# Tuning a nanobody against a ribosome hibernation promoting factor

The target is the ribosome hibernation promoting factor from a Legionellales bacterium.

Target sequence: MSLETPIIFTGHHIDVTEPLRDFTTKKFERLLRHFGRIISINVTFEVVKLSQIAKATINAAGKSFHADSESNNMYESVDLLVDKLDRQIKEHKQREHEH

Starting nanobody, numbered sequentially along the chain: QVQLQESGGGLVQAGGSLRLSCAASGHTSDIFRVGWFRQAPGKEREFVGAIMRYDGDTSYADSVKDRFTISRDNAKNTVYLEMNNLKPEDTAVYYCAAAERARRTFSEPSIYDYWGQGTQVTVSS

The two are predicted to dock like this:
């Protein structure tokens, strides 16, 4: 995946820095190769006290995937978020093969 | 896959300086953090410092803080370890290592996925 389907970033009580955008975009590339068509990708970053929260919704051709994760480091939260989304996508693909 | 190659080691007198380089090749955009470790004969591999690729944030072991500086040149896929005011106890083989996963911790060797071959630094009295 390249930058053909841009990720929409939103920050709540945090500036979404260029390093954070670049890191997140790189990590999402692996996920997005599983889709023929992406309608939208929305990532929200939020800081609540010491919690660094990353949330995402991927809308692709009649299916949506949503996850969130938190830790005390936003880069780690993004890695965990990607793990959760990867698991959901794999489970969805498994069900398609069984049906 | 990422390959790492250290260079710049050698013999130096106490109080002197050296700059080590860690050149990365392969899928270098997958690197999140580069760490420097060192191993003296008969001792375990010891954390020296680390730098985050994306924001340049650095961390150092207490024993080298204020004497060592890590910097990066992302265009050259190279990380540097500038060592100043060297002491005989800094004598070791120095390794660079790269991690793909973002982790809160940075000082454990087990979190690093790729390792260089090492470069010898010897500091004489």

All structures and outcomes here are computed rather than measured, with each swap's effect inferred from how a structure prediction rates the interface.

## Step 1

Problem: What happens when the binder takes Asp55Val in CDR2 and Arg101Asn in CDR3?

Solution: It becomes a far poorer predicted binder than the starting design, which stays the running best. Asp55 originally rests against target Pro19, while Arg101 lies along target Asp79 and forms a salt bridge with Asp83. The variant cannot be placed reliably on the target. Losing the charge pair may contribute, but the swaps' effects cannot be separated.

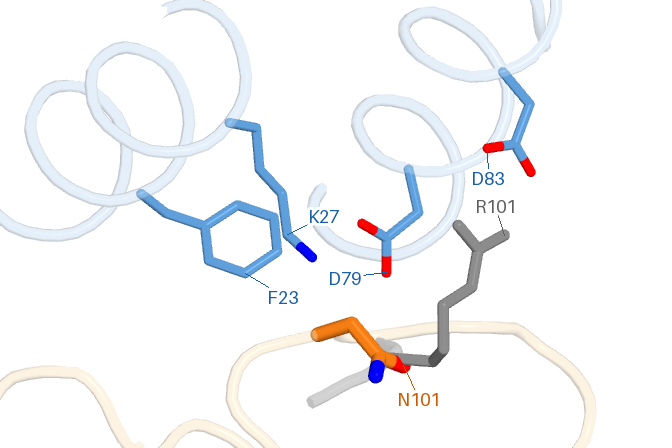
Arg101Asn near target Asp79 and Asp83, with the old side chain gray, the new one orange and target residues blue. The close-ups each come from a single predicted structure, whose polar contacts are dashed; the discussion ignores those that don't recur across predictions.

## Step 2

Problem: How do Asp30Gly in CDR1 and Tyr54Phe in CDR2 fare?

Solution: They are predicted to be strongly deleterious, leaving the binding position uncertain. Glycine removes the carboxylate that pairs with target Lys26. Phenylalanine keeps the ring that meets target Pro19, Asp22 and Phe23 but drops its hydroxyl. Either loss could matter.

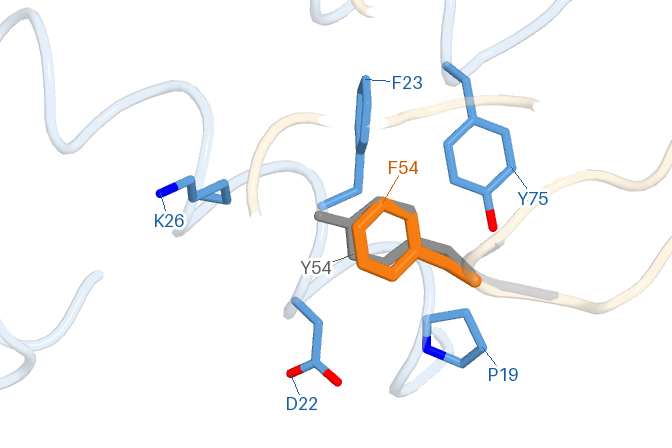
Tyr54Phe, overlaid on the earlier pose, with target Pro19, Asp22 and Phe23.

## Step 3

Problem: What about Asp55Leu with the CDR3 swap Arg103Phe?

Solution: This is a much poorer predicted binder, with no dependable docking. Leucine replaces a charge beside target Pro19 with hydrocarbon. Arg103 has no lasting contact in the running best, so contacts do not explain any part it plays.

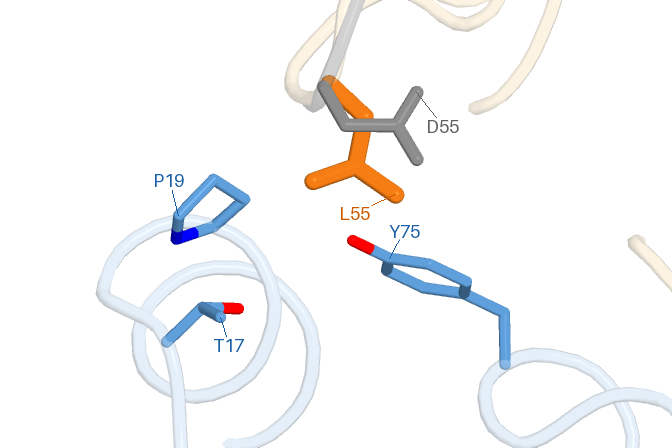
Asp55Leu, overlaid on the earlier pose, with target Pro19 and Tyr75.

## Step 4

Problem: What follows from changing the CDR2 neighbors together, Tyr54Phe and Asp55Tyr?

Solution: The prediction is strongly deleterious, and no clear binding mode emerges. Both original residues touch target Pro19, and adjacent aromatic rings may crowd that patch.

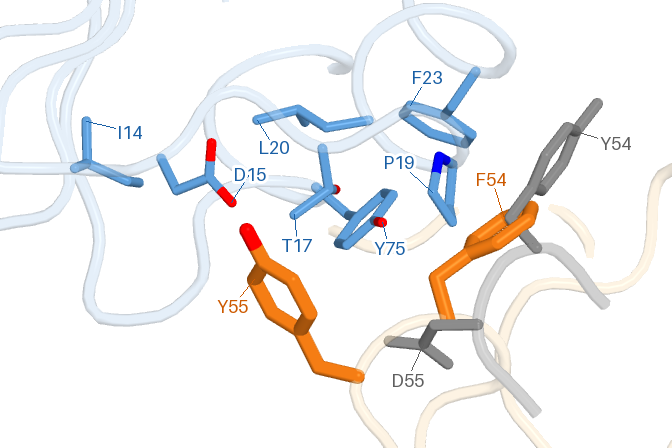
Tyr54Phe and Asp55Tyr with target Pro19, Phe23 and Tyr75.

## Step 5

Problem: How does Asp55Tyr fare alongside Ser29Ala and Phe32Leu in CDR1?

Solution: The trio gives a far poorer predicted binder whose placement is unresolved. Alanine lacks the hydroxyl of Ser29, which hydrogen-bonds to target Lys26, and leucine replaces a ring lying against target Phe23 and Tyr75. With the Pro19 contact also altered, no single swap can be blamed.

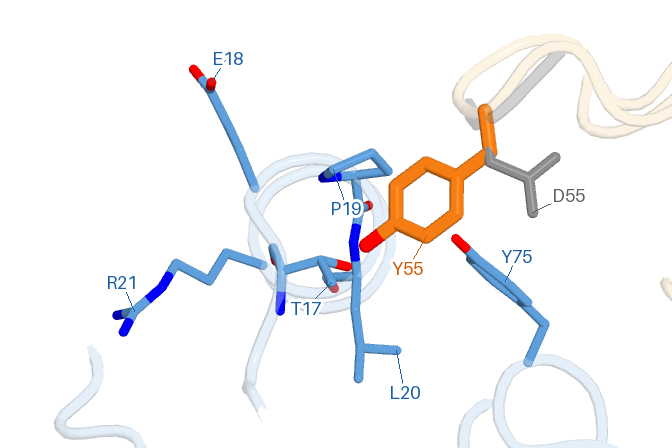
Asp55Tyr, overlaid on the earlier pose, with target Pro19, Leu20 and Tyr75.

## Step 6

Problem: What do Tyr54Phe, Arg101Asn and Ala102Leu do across CDR2 and CDR3?

Solution: They are predicted to be highly deleterious, yielding no trustworthy complex. Ala102 sits against target Tyr75 and makes a backbone hydrogen bond with Asp79. Such a close approach may leave little room for leucine, although both companion swaps also appear in earlier poor variants.

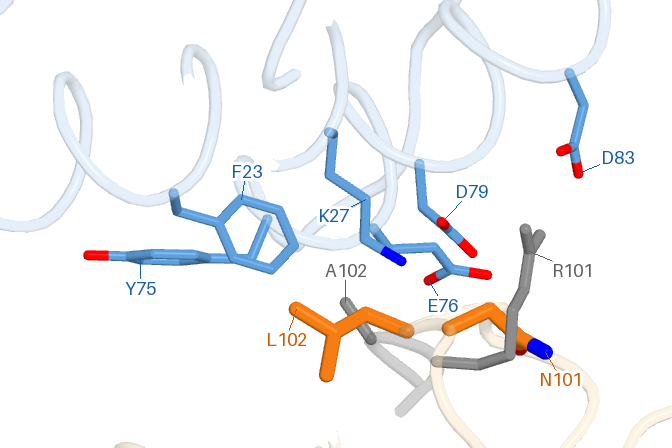
Ala102Leu and Arg101Asn with target Tyr75, Asp79 and Asp83.

## Step 7

Problem: Where does Ser29Tyr with Tyr54Phe lead?

Solution: A much poorer predicted binder results, without a settled orientation. Tyrosine may be too large to reproduce serine's hydrogen bond to target Lys26. Tyr54Phe is again a suspect, but it has not been tried alone.

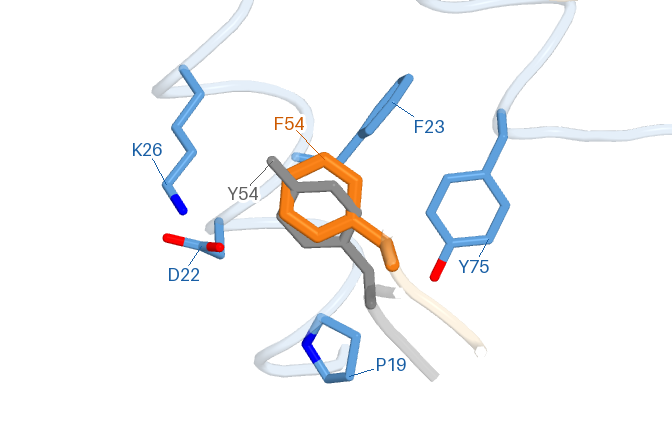
Tyr54Phe with target Pro19, Asp22 and Phe23.

## Step 8

Problem: What is the effect of Asp55Asn and Arg103Ser?

Solution: The pair is predicted to be strongly deleterious, and its fit on the target is uncertain. Asparagine preserves aspartate's size beside target Pro19, and Arg103 has no stable partner. Each swap removes a charge, but the contacts offer no clear explanation.

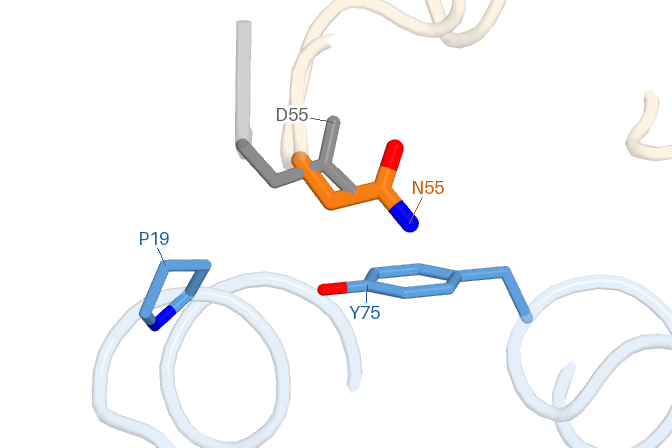
Asp55Asn with target Pro19 and Tyr75.

## Step 9

Problem: How does the binder respond to Phe32Val in CDR1 and Arg104Ser in CDR3?

Solution: It is a far better predicted binder and becomes the running best. Val32 keeps the nonpolar contact with target Phe23 while giving up Tyr75. Where Arg104 only grazes target Asn72 and Glu76, Ser104 hydrogen-bonds to Glu76 through backbone and side chain.

Elsewhere, binder Asp30 gains a salt bridge to target Arg30, Met52 reaches target Phe23, and Asp55 hydrogen-bonds to target Tyr75. Arg101 loses its hold on target Asp79 and Asp83, which now pair with binder Arg103. The smaller side chains may let the loops settle more snugly, though neither swap earns sole credit.

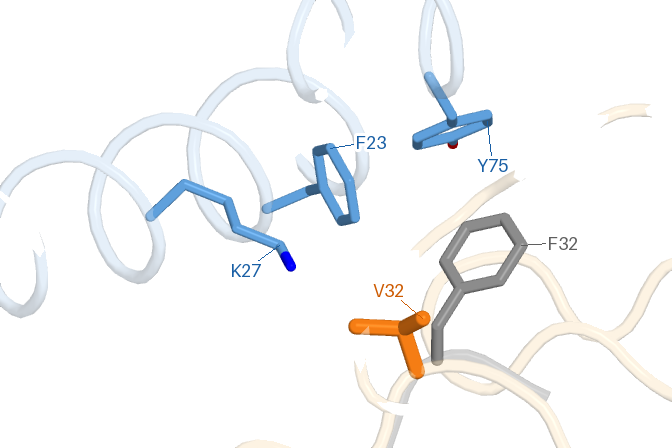
Phe32Val with target Phe23, Lys27 and Tyr75.

## Step 10

Problem: With Val32 and Ser104 carried forward, what do Tyr54Trp and Ser104Ile do?

Solution: Their predicted effect is strongly deleterious, with no reliable placement. Isoleucine has no hydroxyl to offer target Glu76, and tryptophan may be too bulky where Tyr54 meets target Asp22 and Phe23.

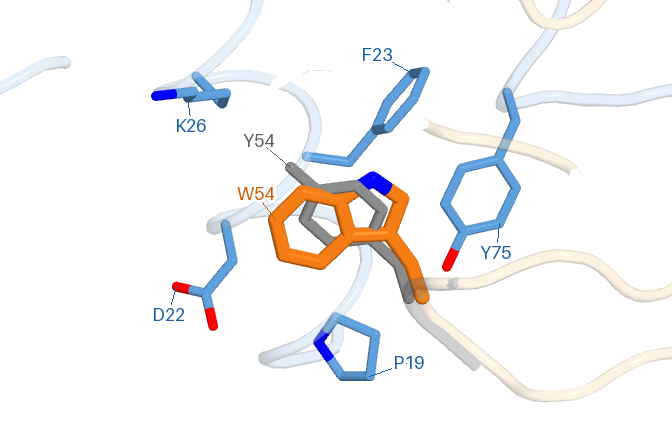
Tyr54Trp with target Asp22 and Phe23.

## Step 11

Problem: What comes of Tyr54His, Arg101Leu and Ser104His?

Solution: The variant is a far poorer predicted binder, and its contacts cannot be assigned confidently. His54 offers target Asp22 and Phe23 a smaller, more polar ring, while His104 may miss serine's bonding geometry with Glu76. Arg101 only brushes target Lys27 and Asp79 in the running best, so its role is unclear.

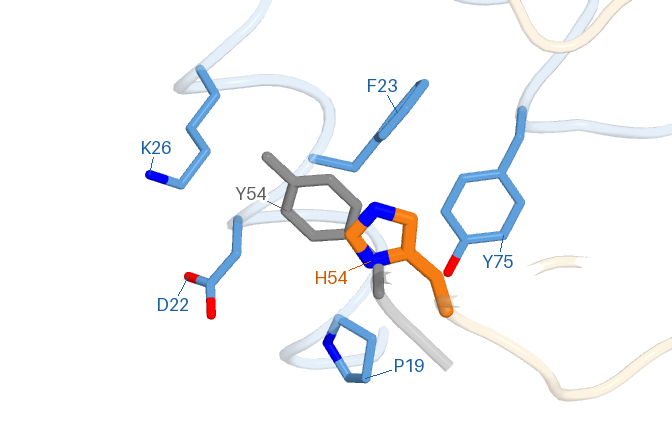
Tyr54His with target Asp22 and Phe23.

## Step 12

Problem: How do the CDR3 swaps Arg103Tyr and Pro109Glu fare?

Solution: They are predicted to be beneficial, and both join the running best. Arg103 lies against target Glu76 and forms salt bridges with Asp79 and Asp83, whereas Tyr103 merely skims Glu76. Position 109 has no persistent contact before or after.

Binder Arg101 regains its packing on target Asp79 and its salt bridge to Asp83, suggesting that a single arginine can serve this acidic patch. The gain comes despite losing the bridge from binder Asp30 to target Arg30 and Ser104's backbone bond to target Glu76.

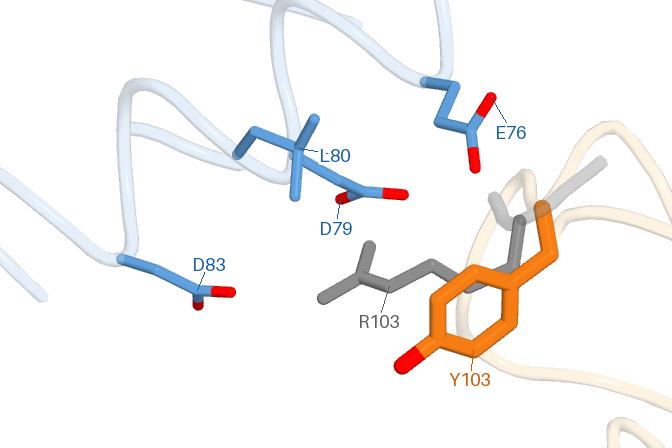
Arg103Tyr with target Glu76, Asp79 and Asp83.

## Step 13

Problem: What happens with Ser29Ala and Asp30Leu in CDR1?

Solution: This makes a much poorer predicted binder. Ser29's hydrogen bond and Asp30's salt bridge to target Lys26 vanish, and neither replacement finds a steady partner. Ser104 recovers its backbone bond to target Glu76, which does not compensate. Nonpolar side chains may suit the lysine's surroundings poorly.

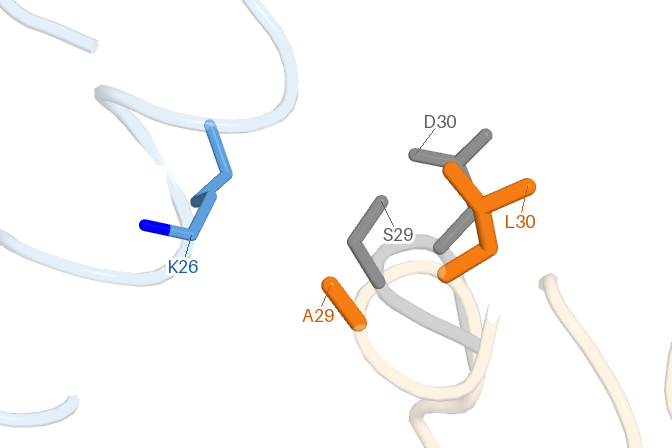
Asp30Leu and Ser29Ala with target Lys26.

## Step 14

Problem: What do Arg101Ser and Tyr103Asn do in CDR3?

Solution: They are predicted to be deleterious. Ser101 hardly reaches target Lys27 and Asp79, and the salt bridge to Asp83 is gone. Asn103, like tyrosine, makes only glancing contact. Removing Arg101 relieves a close approach to the like-charged target Arg30, but pairing with the acidic patch seems to matter more.

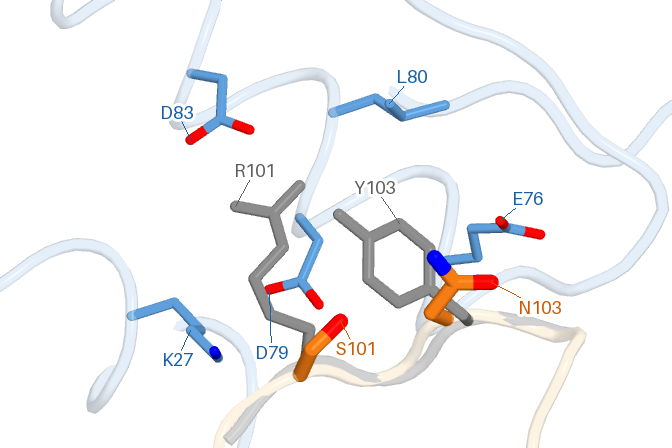
Arg101Ser and Tyr103Asn with target Glu76, Asp79 and Asp83.

## Step 15

Problem: How does Asp55Ser combine with Tyr103Phe?

Solution: The result is a far poorer predicted binder with no well-defined docking. Asp55 contacts target Pro19 and hydrogen-bonds to Tyr75, and the shorter, uncharged serine may fill that spot less well. Tyr103 scarcely meets the target, but an effect of losing its hydroxyl cannot be excluded.

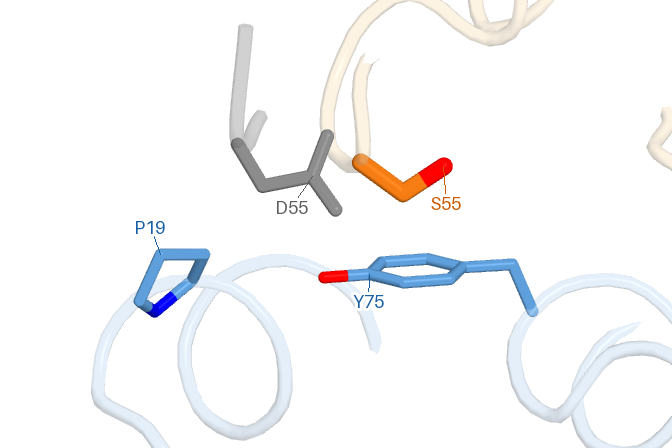
Asp55Ser with target Pro19 and Tyr75.

## Step 16

Problem: What about Met52Leu and Tyr54Gly in CDR2?

Solution: These are predicted to be highly deleterious, leaving the complex unresolved. Flexible Met52 fits against target Phe23 and Tyr75 in a way that branched leucine may not. Glycine removes the whole ring covering target Asp22 and Phe23 and may also loosen the loop.

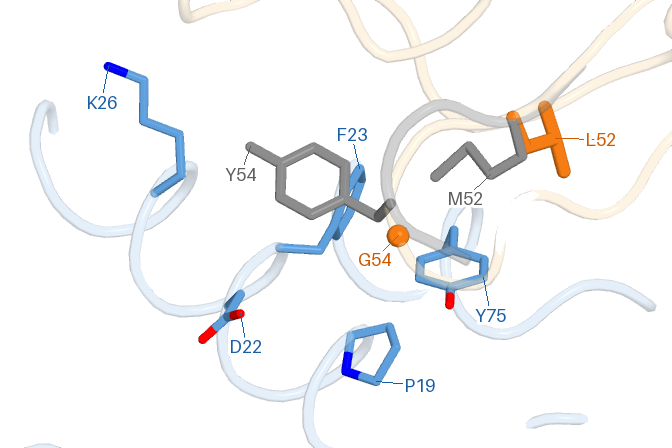
Met52Leu and Tyr54Gly, overlaid on the earlier pose, with target Asp22, Phe23 and Tyr75.

## Step 17

Problem: Where do Ser29Trp and Arg101Tyr take the design?

Solution: It becomes a much poorer predicted binder. Trp29 leans on target Lys26 without serine's hydrogen bond, and Tyr101 touches target Asp79 but cannot form a salt bridge with Asp83. Binder Asp30 also loses its bridge to Lys26, and Ala102 its contact with target Phe23. Aromatic packing seems a weak substitute for polar pairing at these charged sites.

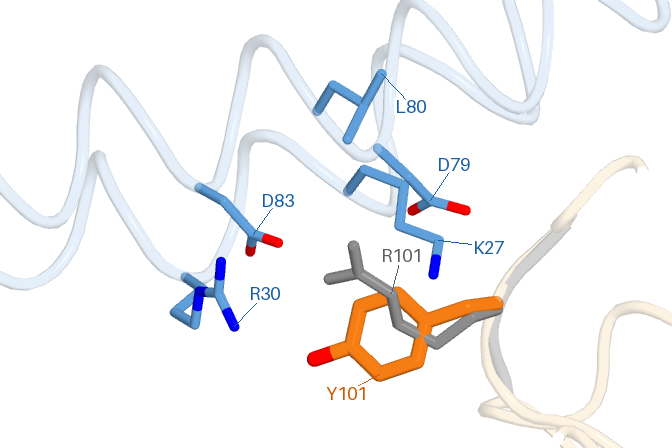
Arg101Tyr with target Arg30, Asp79 and Asp83.

## Step 18

Problem: What is the effect of Ser29Asp and Arg33Ala in CDR1 with Phe106Tyr in CDR3?

Solution: The set is predicted to be beneficial and enters the running best. The contacts do not explain why. Asp29 only grazes target Lys26, to which serine hydrogen-bonds, and positions 33 and 106 make no consistent contact before or after. Binder Asp30's salt bridge to Lys26 and Asp55's hydrogen bond to target Tyr75 also disappear, so these bonds appear dispensable. A more negative CDR1 might suit the basic stretch around Lys26, but no swap is isolated.

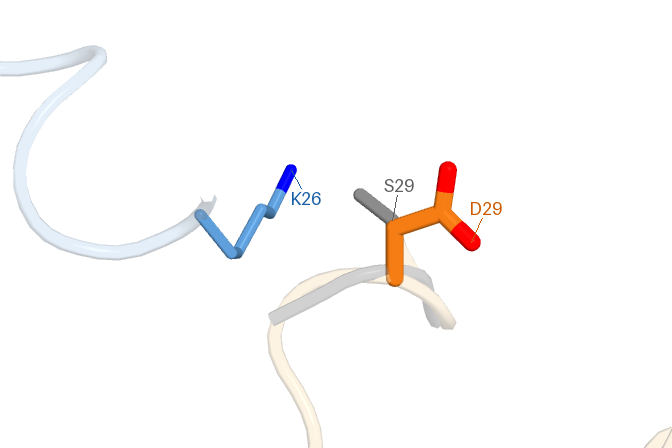
Ser29Asp with target Lys26.

## The overall best design

The design from step 18 is the overall best and a far better predicted binder than the start, with a confidently modelled interface. It carries Ser29Asp, Phe32Val, Arg33Ala, Arg103Tyr, Arg104Ser, Phe106Tyr and Pro109Glu.

Final sequence: QVQLQESGGGLVQAGGSLRLSCAASGHTDDIVAVGWFRQAPGKEREFVGAIMRYDGDTSYADSVKDRFTISRDNAKNTVYLEMNNLKPEDTAVYYCAAAERAYSTYSEESIYDYWGQGTQVTVSS

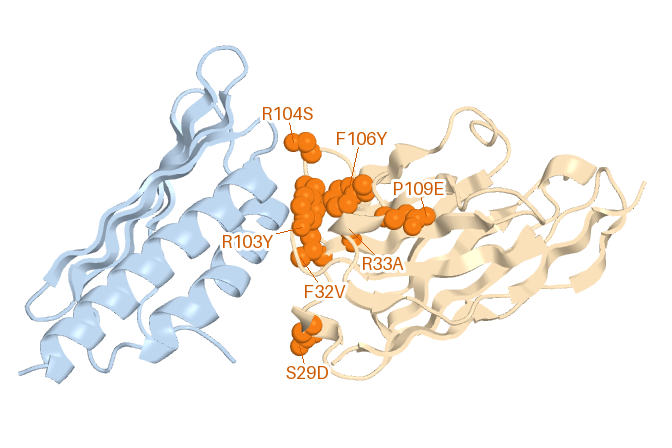
The final complex, with the target pale blue, the binder pale orange and side chains that differ from the start as orange spheres.

## What this target wants

The predictions favor nonpolar cover for target Phe23 and Tyr75, both on helices. Binder Val32 meets Phe23, while flexible Met52 and small Ala102 meet both rings. Beside them, Tyr54 lies over target Asp22 and Phe23, and Asp55 against Pro19 and Tyr75. Every variant changing position 52, 54, 55 or 102 is a far poorer predicted binder, though always with other swaps present.

In CDR3, the predictions favor an arginine facing target Asp79 and Asp83, supplied by position 101, and a small polar serine at 104 near target Glu76. Glu100 and Ala102 add backbone hydrogen bonds with target Lys27 and Asp79, respectively. In CDR1, polar or acidic residues at 29 and 30 are preferred, even without direct bonds to target Lys26.

Judged from these combined swaps, the predictions disfavor nonpolar or bulky residues beside target Lys26, large side chains at binder position 104, and leaving the target's acidic patch without a positive partner.